# Tuning a minibinder against a Methanosphaera protein

How can a small helical protein cover exposed phenylalanine and methionine side chains while also accommodating the charges, amides and backbone groups around them? This site poses that problem, since burying hydrocarbon is generally rewarding, whereas polar groups that lose their water need new partners. The target is a pyridoxamine 5'-phosphate oxidase N-terminal domain-containing protein from an unclassified Methanosphaera.

Target sequence: MDEEVKKIFTEQTWFVATMGDEPNVVPIGFKMVEDDGTMVIADVAMNTTRKNLMDNGLIAVTVCDPETKKAYMAKGKVTFFEEGELVDGLNKFAEEQGFPFRAKGAATFKPTAVLAKHPGPDNDKEIEWI

Starting minibinder, 81 residues: GSSKLTKAQIRYIGAYSKREQRAYRAMAKDPDVSDEEKEEFRKELLALVKNYLKNVQAVDVIDEEVQEIIDELEDIIEELS

Computed backbone of the complex, before any changes:
């Protein structure tokens, strides 16, 4: 796994694209990259995003480092959970840290592709992720 | 009792704490925010970051990455204290 790219996905807000009747893109802040490259997203205040993920699971996540202007996109298909161990674990984590937000659900996926998306020679190159 | 933090959770805490520190610095410079509002935010953030530090320090293994996050949390506490 590319540690620089992992760091950017760890530190930056995720802009999450989903597909329904129309395109939908929202910022997501309660999210993690696990050591095996699995991406986790908490449903804090999703509406259309939750519906789209439950309907078809299609997801793209983009991040941009505002200092370097390097940007990346991760694509995949999620498994969405409205309850269970993942949701309970996220909420136990939030409660124990004193976060002011909670998860109503959660999604996970292993990206099928991670691509650079910034001008220059690296644009559209595939990143070693898993 | 408290569950032990995973590496992903520790990284999230580090990133979230830095985001909140930047928010505090921006608010502290804003002339439209009262001194009372600035002080309330400072106190609340300080208490939260102290709790994060306690929880991160309680993990079984403190490697270089975890120690870096501990150092960052300590720096934030120093700034807010």
């Amino acid at each position: 796994m590319d540690e620089e790219v992992k760091k950017i996905f760890t530190e930056q807000t995720w802009f999450v694209a989903t597909m329904g009747d129309e395109p939908n893109v929202v910022p997501i802040g309660f999210k993690m990259v696990e050591d095996d490259g699995t991406m986790v997203i908490a449903d804090v205040a999703m509406n259309t995003t939750r519906k789209n993920l439950m309907d078809n699971g299609l997801i793209a996540v983009t991040v941009c480092d505002p200092e370097t202007k390097k940007a990346y996109m991760a694509k995949g298909k999620v498994t969405f959970f409205e309850e269970g161990e993942l949701v309970d674990g996220l909420n136990k984590f939030a409660e124990e840290q004193g976060f002011p937000f909670r998860a109503k659900g959660a999604a996970t996926f292993k990206p099928t592709a991670v691509l650079a998306k910034h001008p220059g020679p690296d644009n559209d190159k595939e990143i070693e992720w898993i | 009792g408290s569950s032990k933090l995973t590496k992903a959770q520790i990284r999230y805490i580090g990133a979230y704490s830095k985001r909140e520190q930047r928010a505090y610095r921006a608010m502290a410079k804003d002339p439209d925010v009262s001194d009372e509002e600035k002080e309330e935010f400072r106190k609340e953030l300080l208490a939260l970051v102290k709790n994060y530090l306690k929880n991160v320090q309680a993990v079984d293994v403190i490697d270089e990455e975890v120690q870096e996050i501990i150092d960052e949390l300590e720096d934030i506490i120093e700034e807010l204290s």

All structures and binding effects here come from modelling each complex and evaluating its interface, rather than from measurement. Each mutant is made from, and compared with, the best design so far.

## 1. S3E/Y12N

With S3E/Y12N, computed binding goes down sharply. In the starting binder, loop residue Ser3 hydrogen-bonds to target Glu96, while Tyr12, on helix 1, rests against target Phe30, Met32, Phe93 and Phe99. The mutant cannot be placed reliably on the target. A small, polar asparagine is probably a poor replacement for a ring in such oily surroundings, and Glu3 may repel the target's glutamate, but the effects cannot be separated.

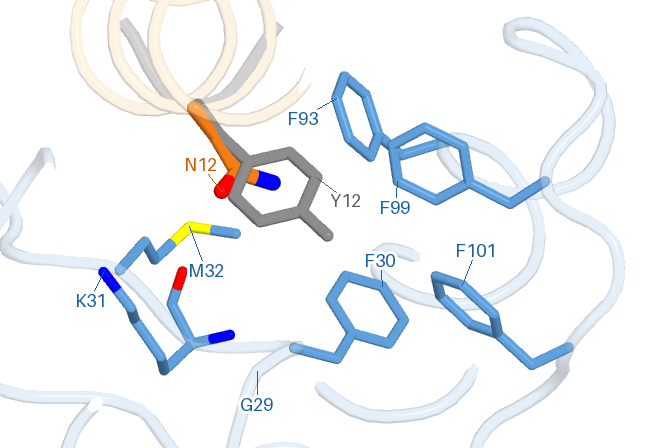
Y12N, with the old side chain in gray, the new one in orange and target residues, including Phe30, Met32, Phe93 and Phe99, in blue. Here and below, any dashes link polar atoms that lie close in one sampled model; the text follows the consensus of the predictions, so the two can differ.

## 2. S2H/Q9I

The S2H/Q9I pair is predicted to be highly deleterious. Beforehand, the binder's Ser2 only grazes target Glu96, and Gln9 on helix 1 lies against target Phe93. Afterwards, the binding mode is uncertain. Isoleucine branches close to the backbone and might fit worse than flexible glutamine, although His2 could equally be responsible.

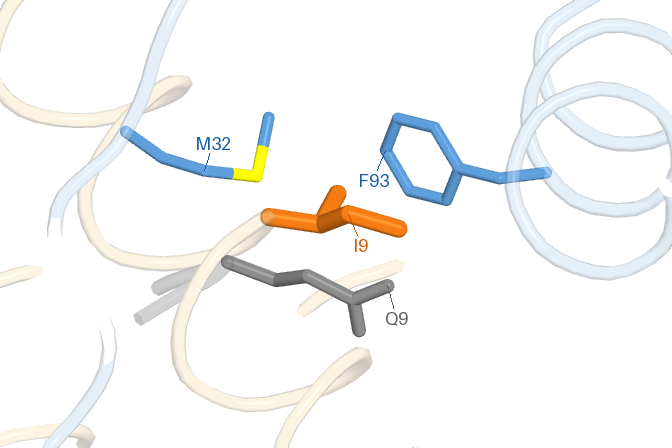
Q9I beside target Met32 and Phe93.

## 3. L5G

L5G is predicted to destabilize the complex. Leu5, in the binder's opening loop, leans on target Phe93, whereas glycine keeps no lasting contact. A new hydrogen bond from binder Arg19 to target Thr13 does not compensate. Lost hydrophobic cover and a floppier loop are both plausible costs.

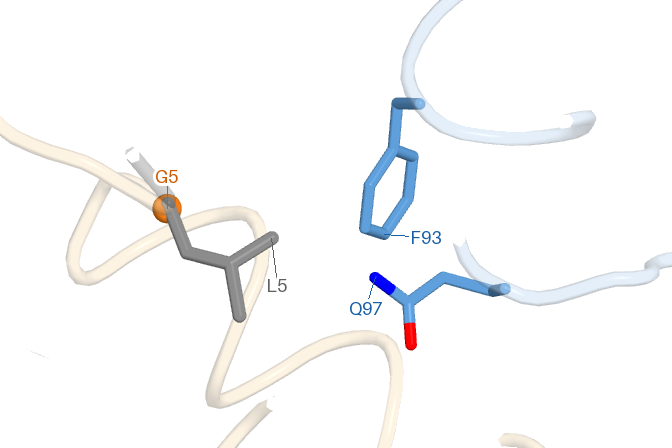
L5G with target Phe93 and Gln97.

## 4. A8S

A8S is predicted to be neutral, so alanine stays. At this helix 1 position, both side chains sit against Met32 and Glu34 on a target strand, and serine adds a hydrogen bond to Glu34. That bond may only repay the cost of taking the hydroxyl out of water.

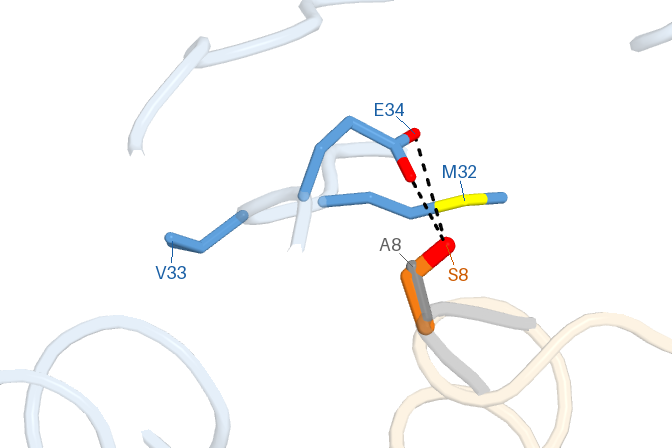
A8S next to target Met32, Val33 and Glu34.

## 5. K7R

Computed binding holds about level with K7R, which is not kept. Lys7 on binder helix 1 just brushes target Asp35, and arginine settles more fully against it. The charge is unchanged, and the closer contact seems to add little.

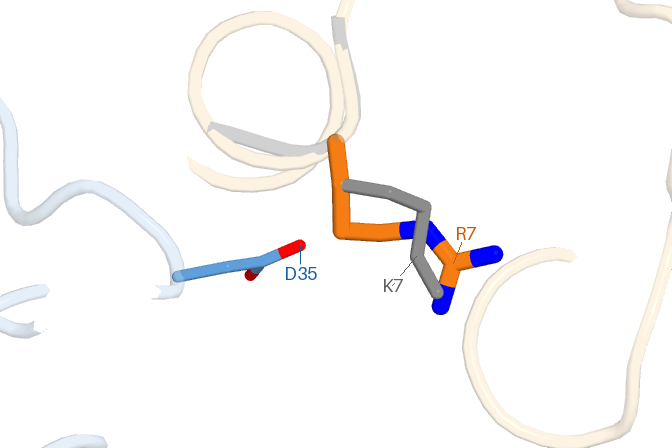
K7R near target Asp35.

## 6. A8K/N55Y

Together, A8K/N55Y are computed to be strongly unfavorable. Asn55, on binder helix 2, originally hydrogen-bonds to target Gln97 and the backbone of Glu96, while binder Ala8 faces the target strand. No dependable arrangement emerges for the mutant. Tyrosine may disrupt those hydrogen bonds, or lysine may fit badly beside target Met32.

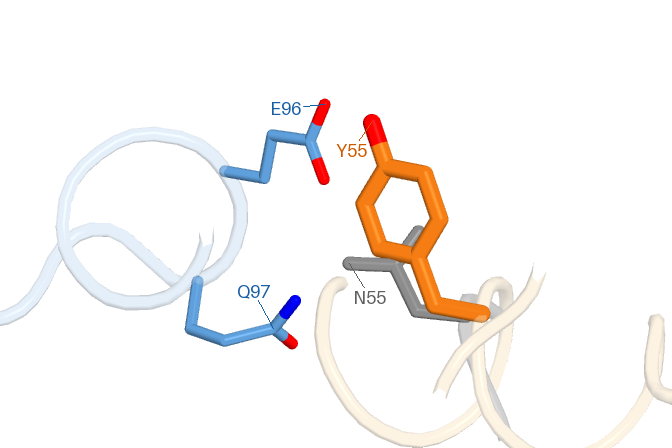
N55Y with target Glu96 and Gln97, the mutant overlaid on the earlier design's pose.

## 7. K18R

K18R is predicted to be harmless but brings no gain, and is set aside. On binder helix 1, lysine's glancing contact with target Glu11 becomes an arginine salt bridge, while binder Ala15 loses its contact with that same glutamate. The changes may cancel, and exposed salt bridges are often worth little.

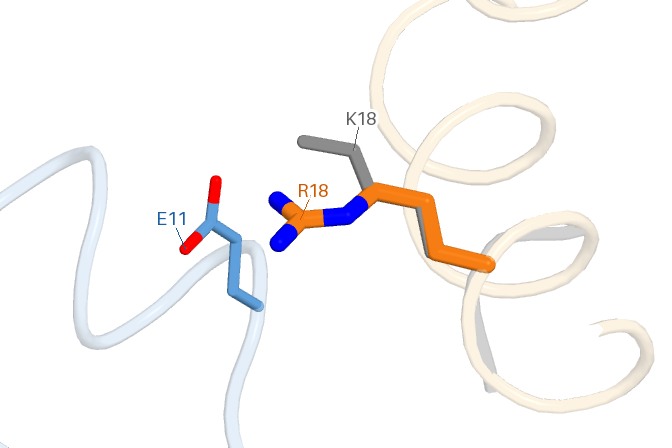
K18R facing target Glu11.

## 8. S2H/Y12W

S2H/Y12W is predicted to destabilize the complex severely. It alters both the binder loop near target Glu96 and the ring lying among the target's phenylalanines, and the resulting model is too uncertain to assign contacts. Tryptophan may be too bulky, but S2H also appears in mutant 2, so neither substitution can be blamed alone.

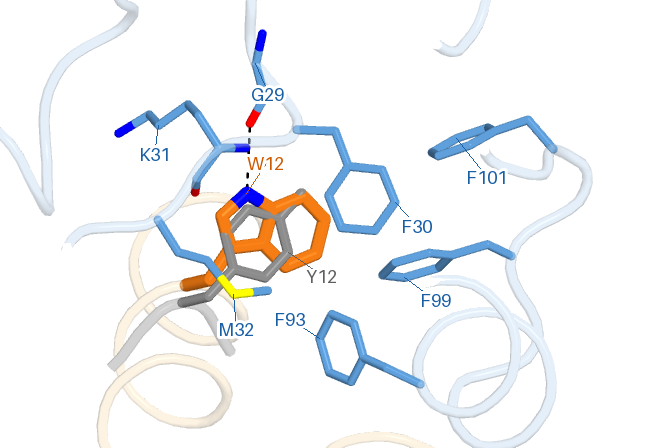
Y12W among target residues including Phe30, Phe93, Phe99 and Phe101.

## 9. G1L

G1L sends computed binding far down. The binder's first residue scarcely reaches target Glu96 as glycine and has no persistent partner as leucine. These contacts do not explain so large a loss.

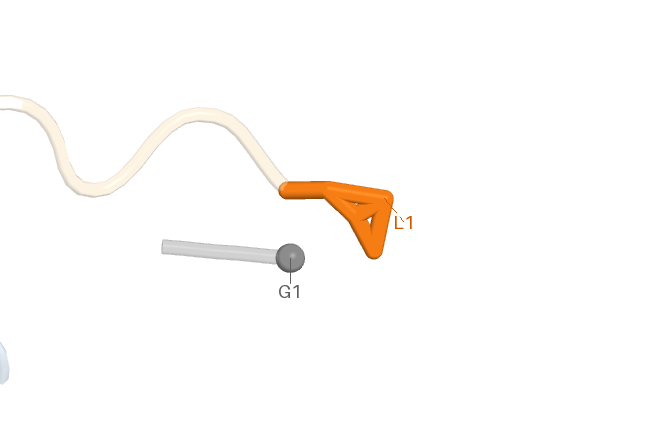
G1L, with the old binder overlaid on the new pose and no target residue near enough to draw.

## 10. L48H

L48H is predicted to be beneficial, and this mutant replaces the starting binder as the best design so far. Leu48 on helix 2 rests on Gly98 in a target loop, which histidine only skims. A more polar side chain may suit this stretch of exposed backbone, though the contacts alone do not account for the gain.

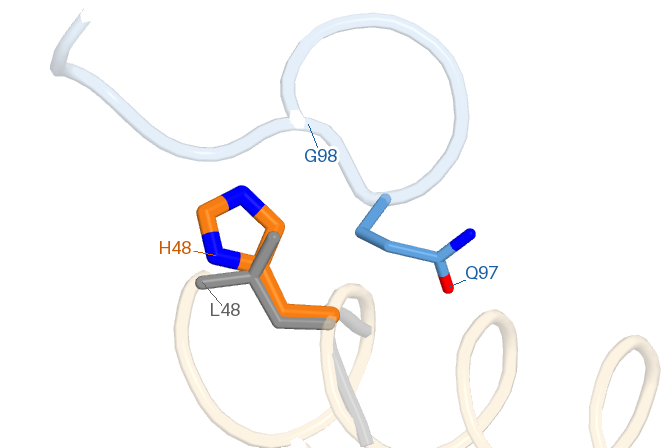
L48H beside target Gln97 and Gly98.

## 11. S2K/N55E

The double substitution S2K/N55E is predicted to be harmful. Binder Lys2 finds no regular partner, while Glu55 preserves the hydrogen bond to target Gln97. Elsewhere, binder Arg11 and Tyr52 gain hydrogen bonds to the target backbone at Val33 and Gln97, respectively, and binder Glu65 forms a salt bridge with target Lys6.

Against this, binder Asn51 loses its bond to the backbone of target Glu96, and Tyr52 comes off target Phe99. A negative charge near Glu96 might contribute, but neither substitution is tested alone. New polar contacts need not add up to a better interface.

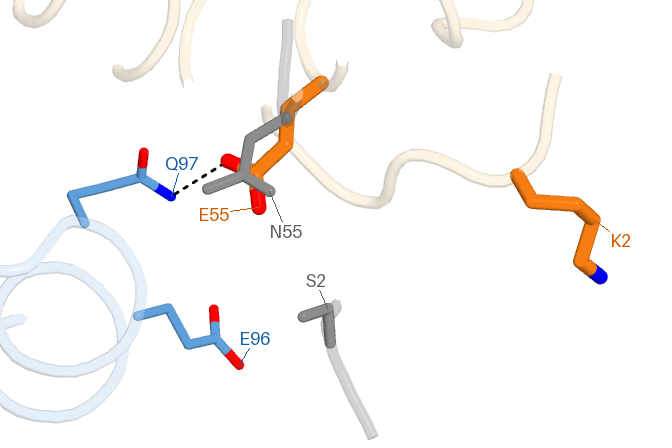
N55E/S2K with target Glu96 and Gln97.

## 12. R19L

R19L leaves computed binding essentially unchanged and is not adopted. In the best design so far, Arg19 on helix 1 hydrogen-bonds to target Thr13. Leucine makes no consistent contact, suggesting that this bond is dispensable.

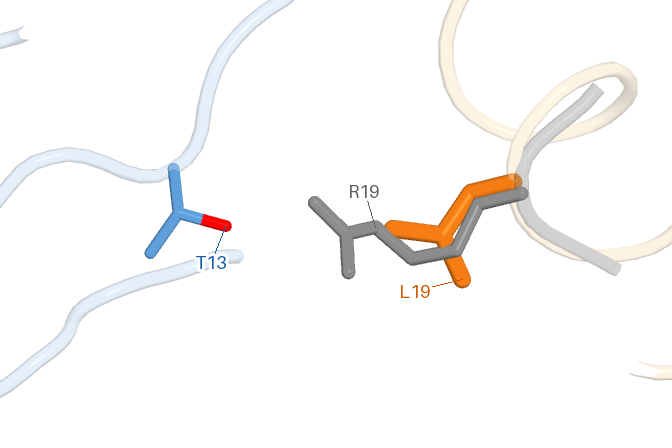
R19L near target Thr13.

## 13. Y12F/Q21L

Computed binding goes up with Y12F/Q21L, and both helix 1 substitutions are carried forward. Binder Phe12 retains tyrosine's contacts with target Phe30, Phe93 and Phe99, and exchanges Met32 for Phe101. Removing the hydroxyl plausibly avoids burying a polar group among aromatic rings. Binder position 21 has no stable target contact either way, but leucine could support the helix, so the credit belongs to the pair.

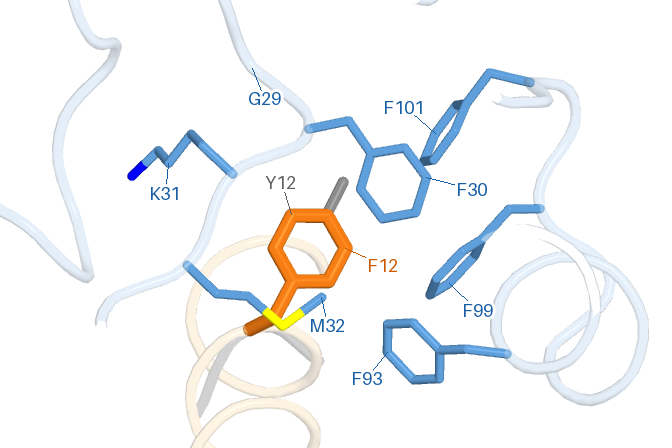
Y12F with target residues including Phe30, Met32, Phe93, Phe99 and Phe101.

## 14. F12W

On its own, F12W is computed to be very unfavorable. The binder's tryptophan keeps the same phenylalanine neighbors, adds target Met32 and hydrogen-bonds to the target backbone at Gly29 and Lys31. Despite these additions, the larger ring may crowd the pocket or strain the fit around it. This also suggests that tryptophan contributes to the loss in mutant 8.

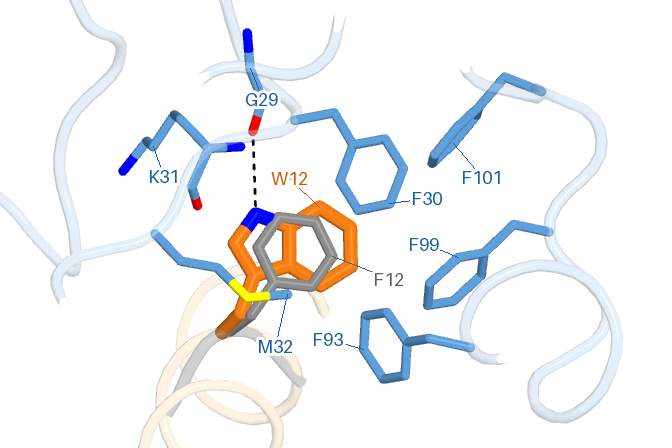
F12W with target Gly29, Lys31, Met32 and the surrounding phenylalanines.

## 15. E78A

E78A is predicted to be neutral, and glutamate remains. Neither side chain engages the target from this position on binder helix 3. Binder His48 settles against target Gly98 in the new model, without evident benefit.

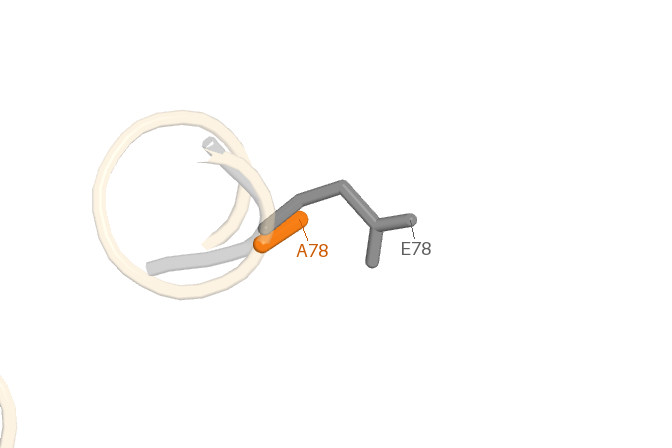
E78A, with no target residue close enough to show.

## 16. A8I

With A8I, computed binding hardly moves, so Ala8 is retained. Isoleucine extends the binder's contact from target Met32 to Glu34 as well. Nearby, binder Phe12 takes over from Gln9 against Met32. Binder Arg19 gains a hydrogen bond to the backbone of target Gly29, while Asn51 loses its bond to that of Glu96. The extra bulk appears to be absorbed by trading contacts.

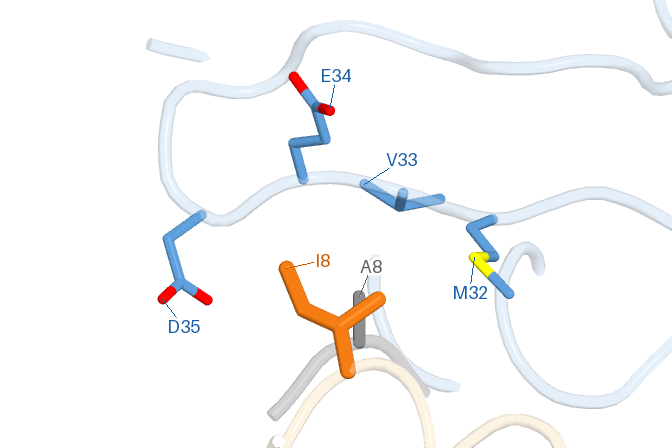
A8I alongside target Met32, Val33, Glu34 and Asp35.

## 17. Y52R

Y52R is predicted to stabilize the complex and joins the best design so far. Like tyrosine, arginine on binder helix 2 lies against target Gln97 and Phe99, but it also hydrogen-bonds to the Gln97 backbone. Its long stem probably preserves the packing while its tip reaches the carbonyl. Binder Ala15 and His48 also gain contacts with target Thr10 and Gly98, respectively.

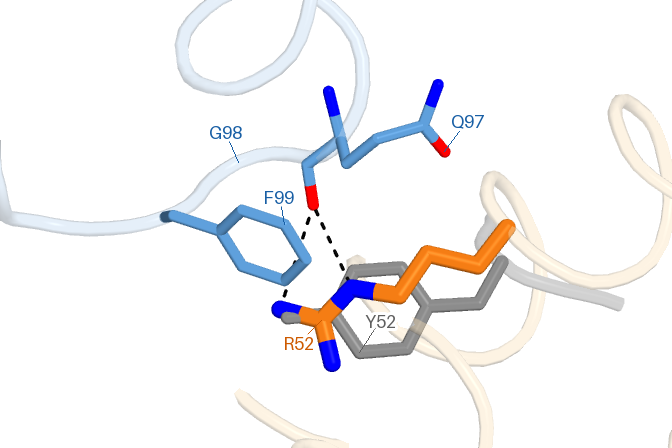
Y52R beside target Gln97, Gly98 and Phe99.

## 18. A23F

A23F is predicted to be neither helpful nor harmful, and is left out. Neither residue at this position on binder helix 1 maintains contact with the target, so the added ring presumably has nothing to cover.

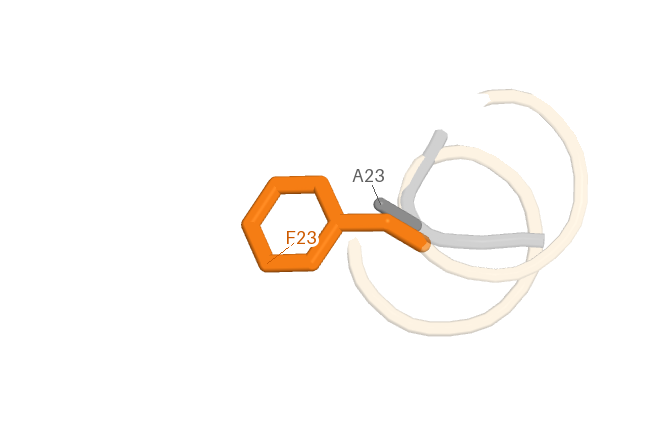
A23F, with no target residue within drawing range.

## The resulting design and what the target favors

The best design overall is mutant 17, which carries Y12F/Q21L/L48H/Y52R and is predicted to bind far better than the starting binder.

Final sequence: GSSKLTKAQIRFIGAYSKRELRAYRAMAKDPDVSDEEKEEFRKELLAHVKNRLKNVQAVDVIDEEVQEIIDELEDIIEELS

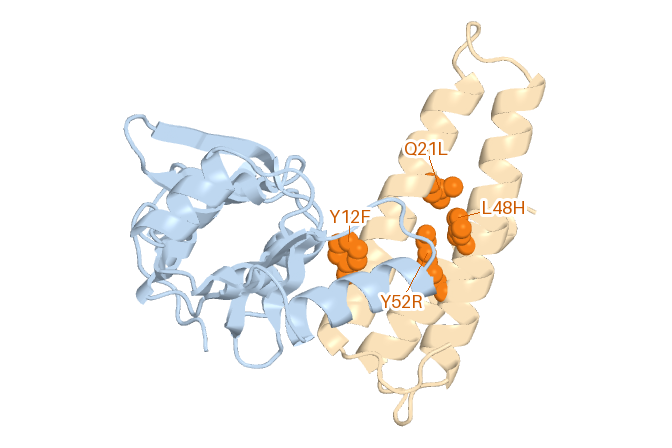
The final complex, with the target in pale blue, the binder in pale orange and side chains that differ from the start as orange spheres.

The confidently modelled interface centers on binder helix 1. The predictions favor phenylalanine at position 12, tested together with Leu21, amid target Phe30, Phe93, Phe99 and Phe101. Around it, binder Leu5, Gln9 and Ile13 cover target Phe93, and Tyr16 covers target Phe99, Pro100 and Phe101. Binder position 8 accepts alanine, serine or isoleucine. At the rim, binder Arg11 and Lys18 form salt bridges with target Asp35 and Glu11, though swapping lysine for arginine at positions 7 or 18 brings no computed gain.

On helix 2, the predictions favor polar side chains along the target's Glu96 to Phe99 segment: histidine at 48, arginine at 52, and the retained hydrogen-bonding asparagines at 51 and 55.

They disfavor tryptophan at binder position 12, glycine at 5 and leucine at 1. Asn12, Lys8, Ile9 and the replacements tried at 2, 3 and 55 also warrant caution, although each appears only in paired substitutions. Overall, the models prefer a well-sized aromatic core bordered by hydrogen bonds to the target backbone, and extra contacts alone are a poor guide to computed binding.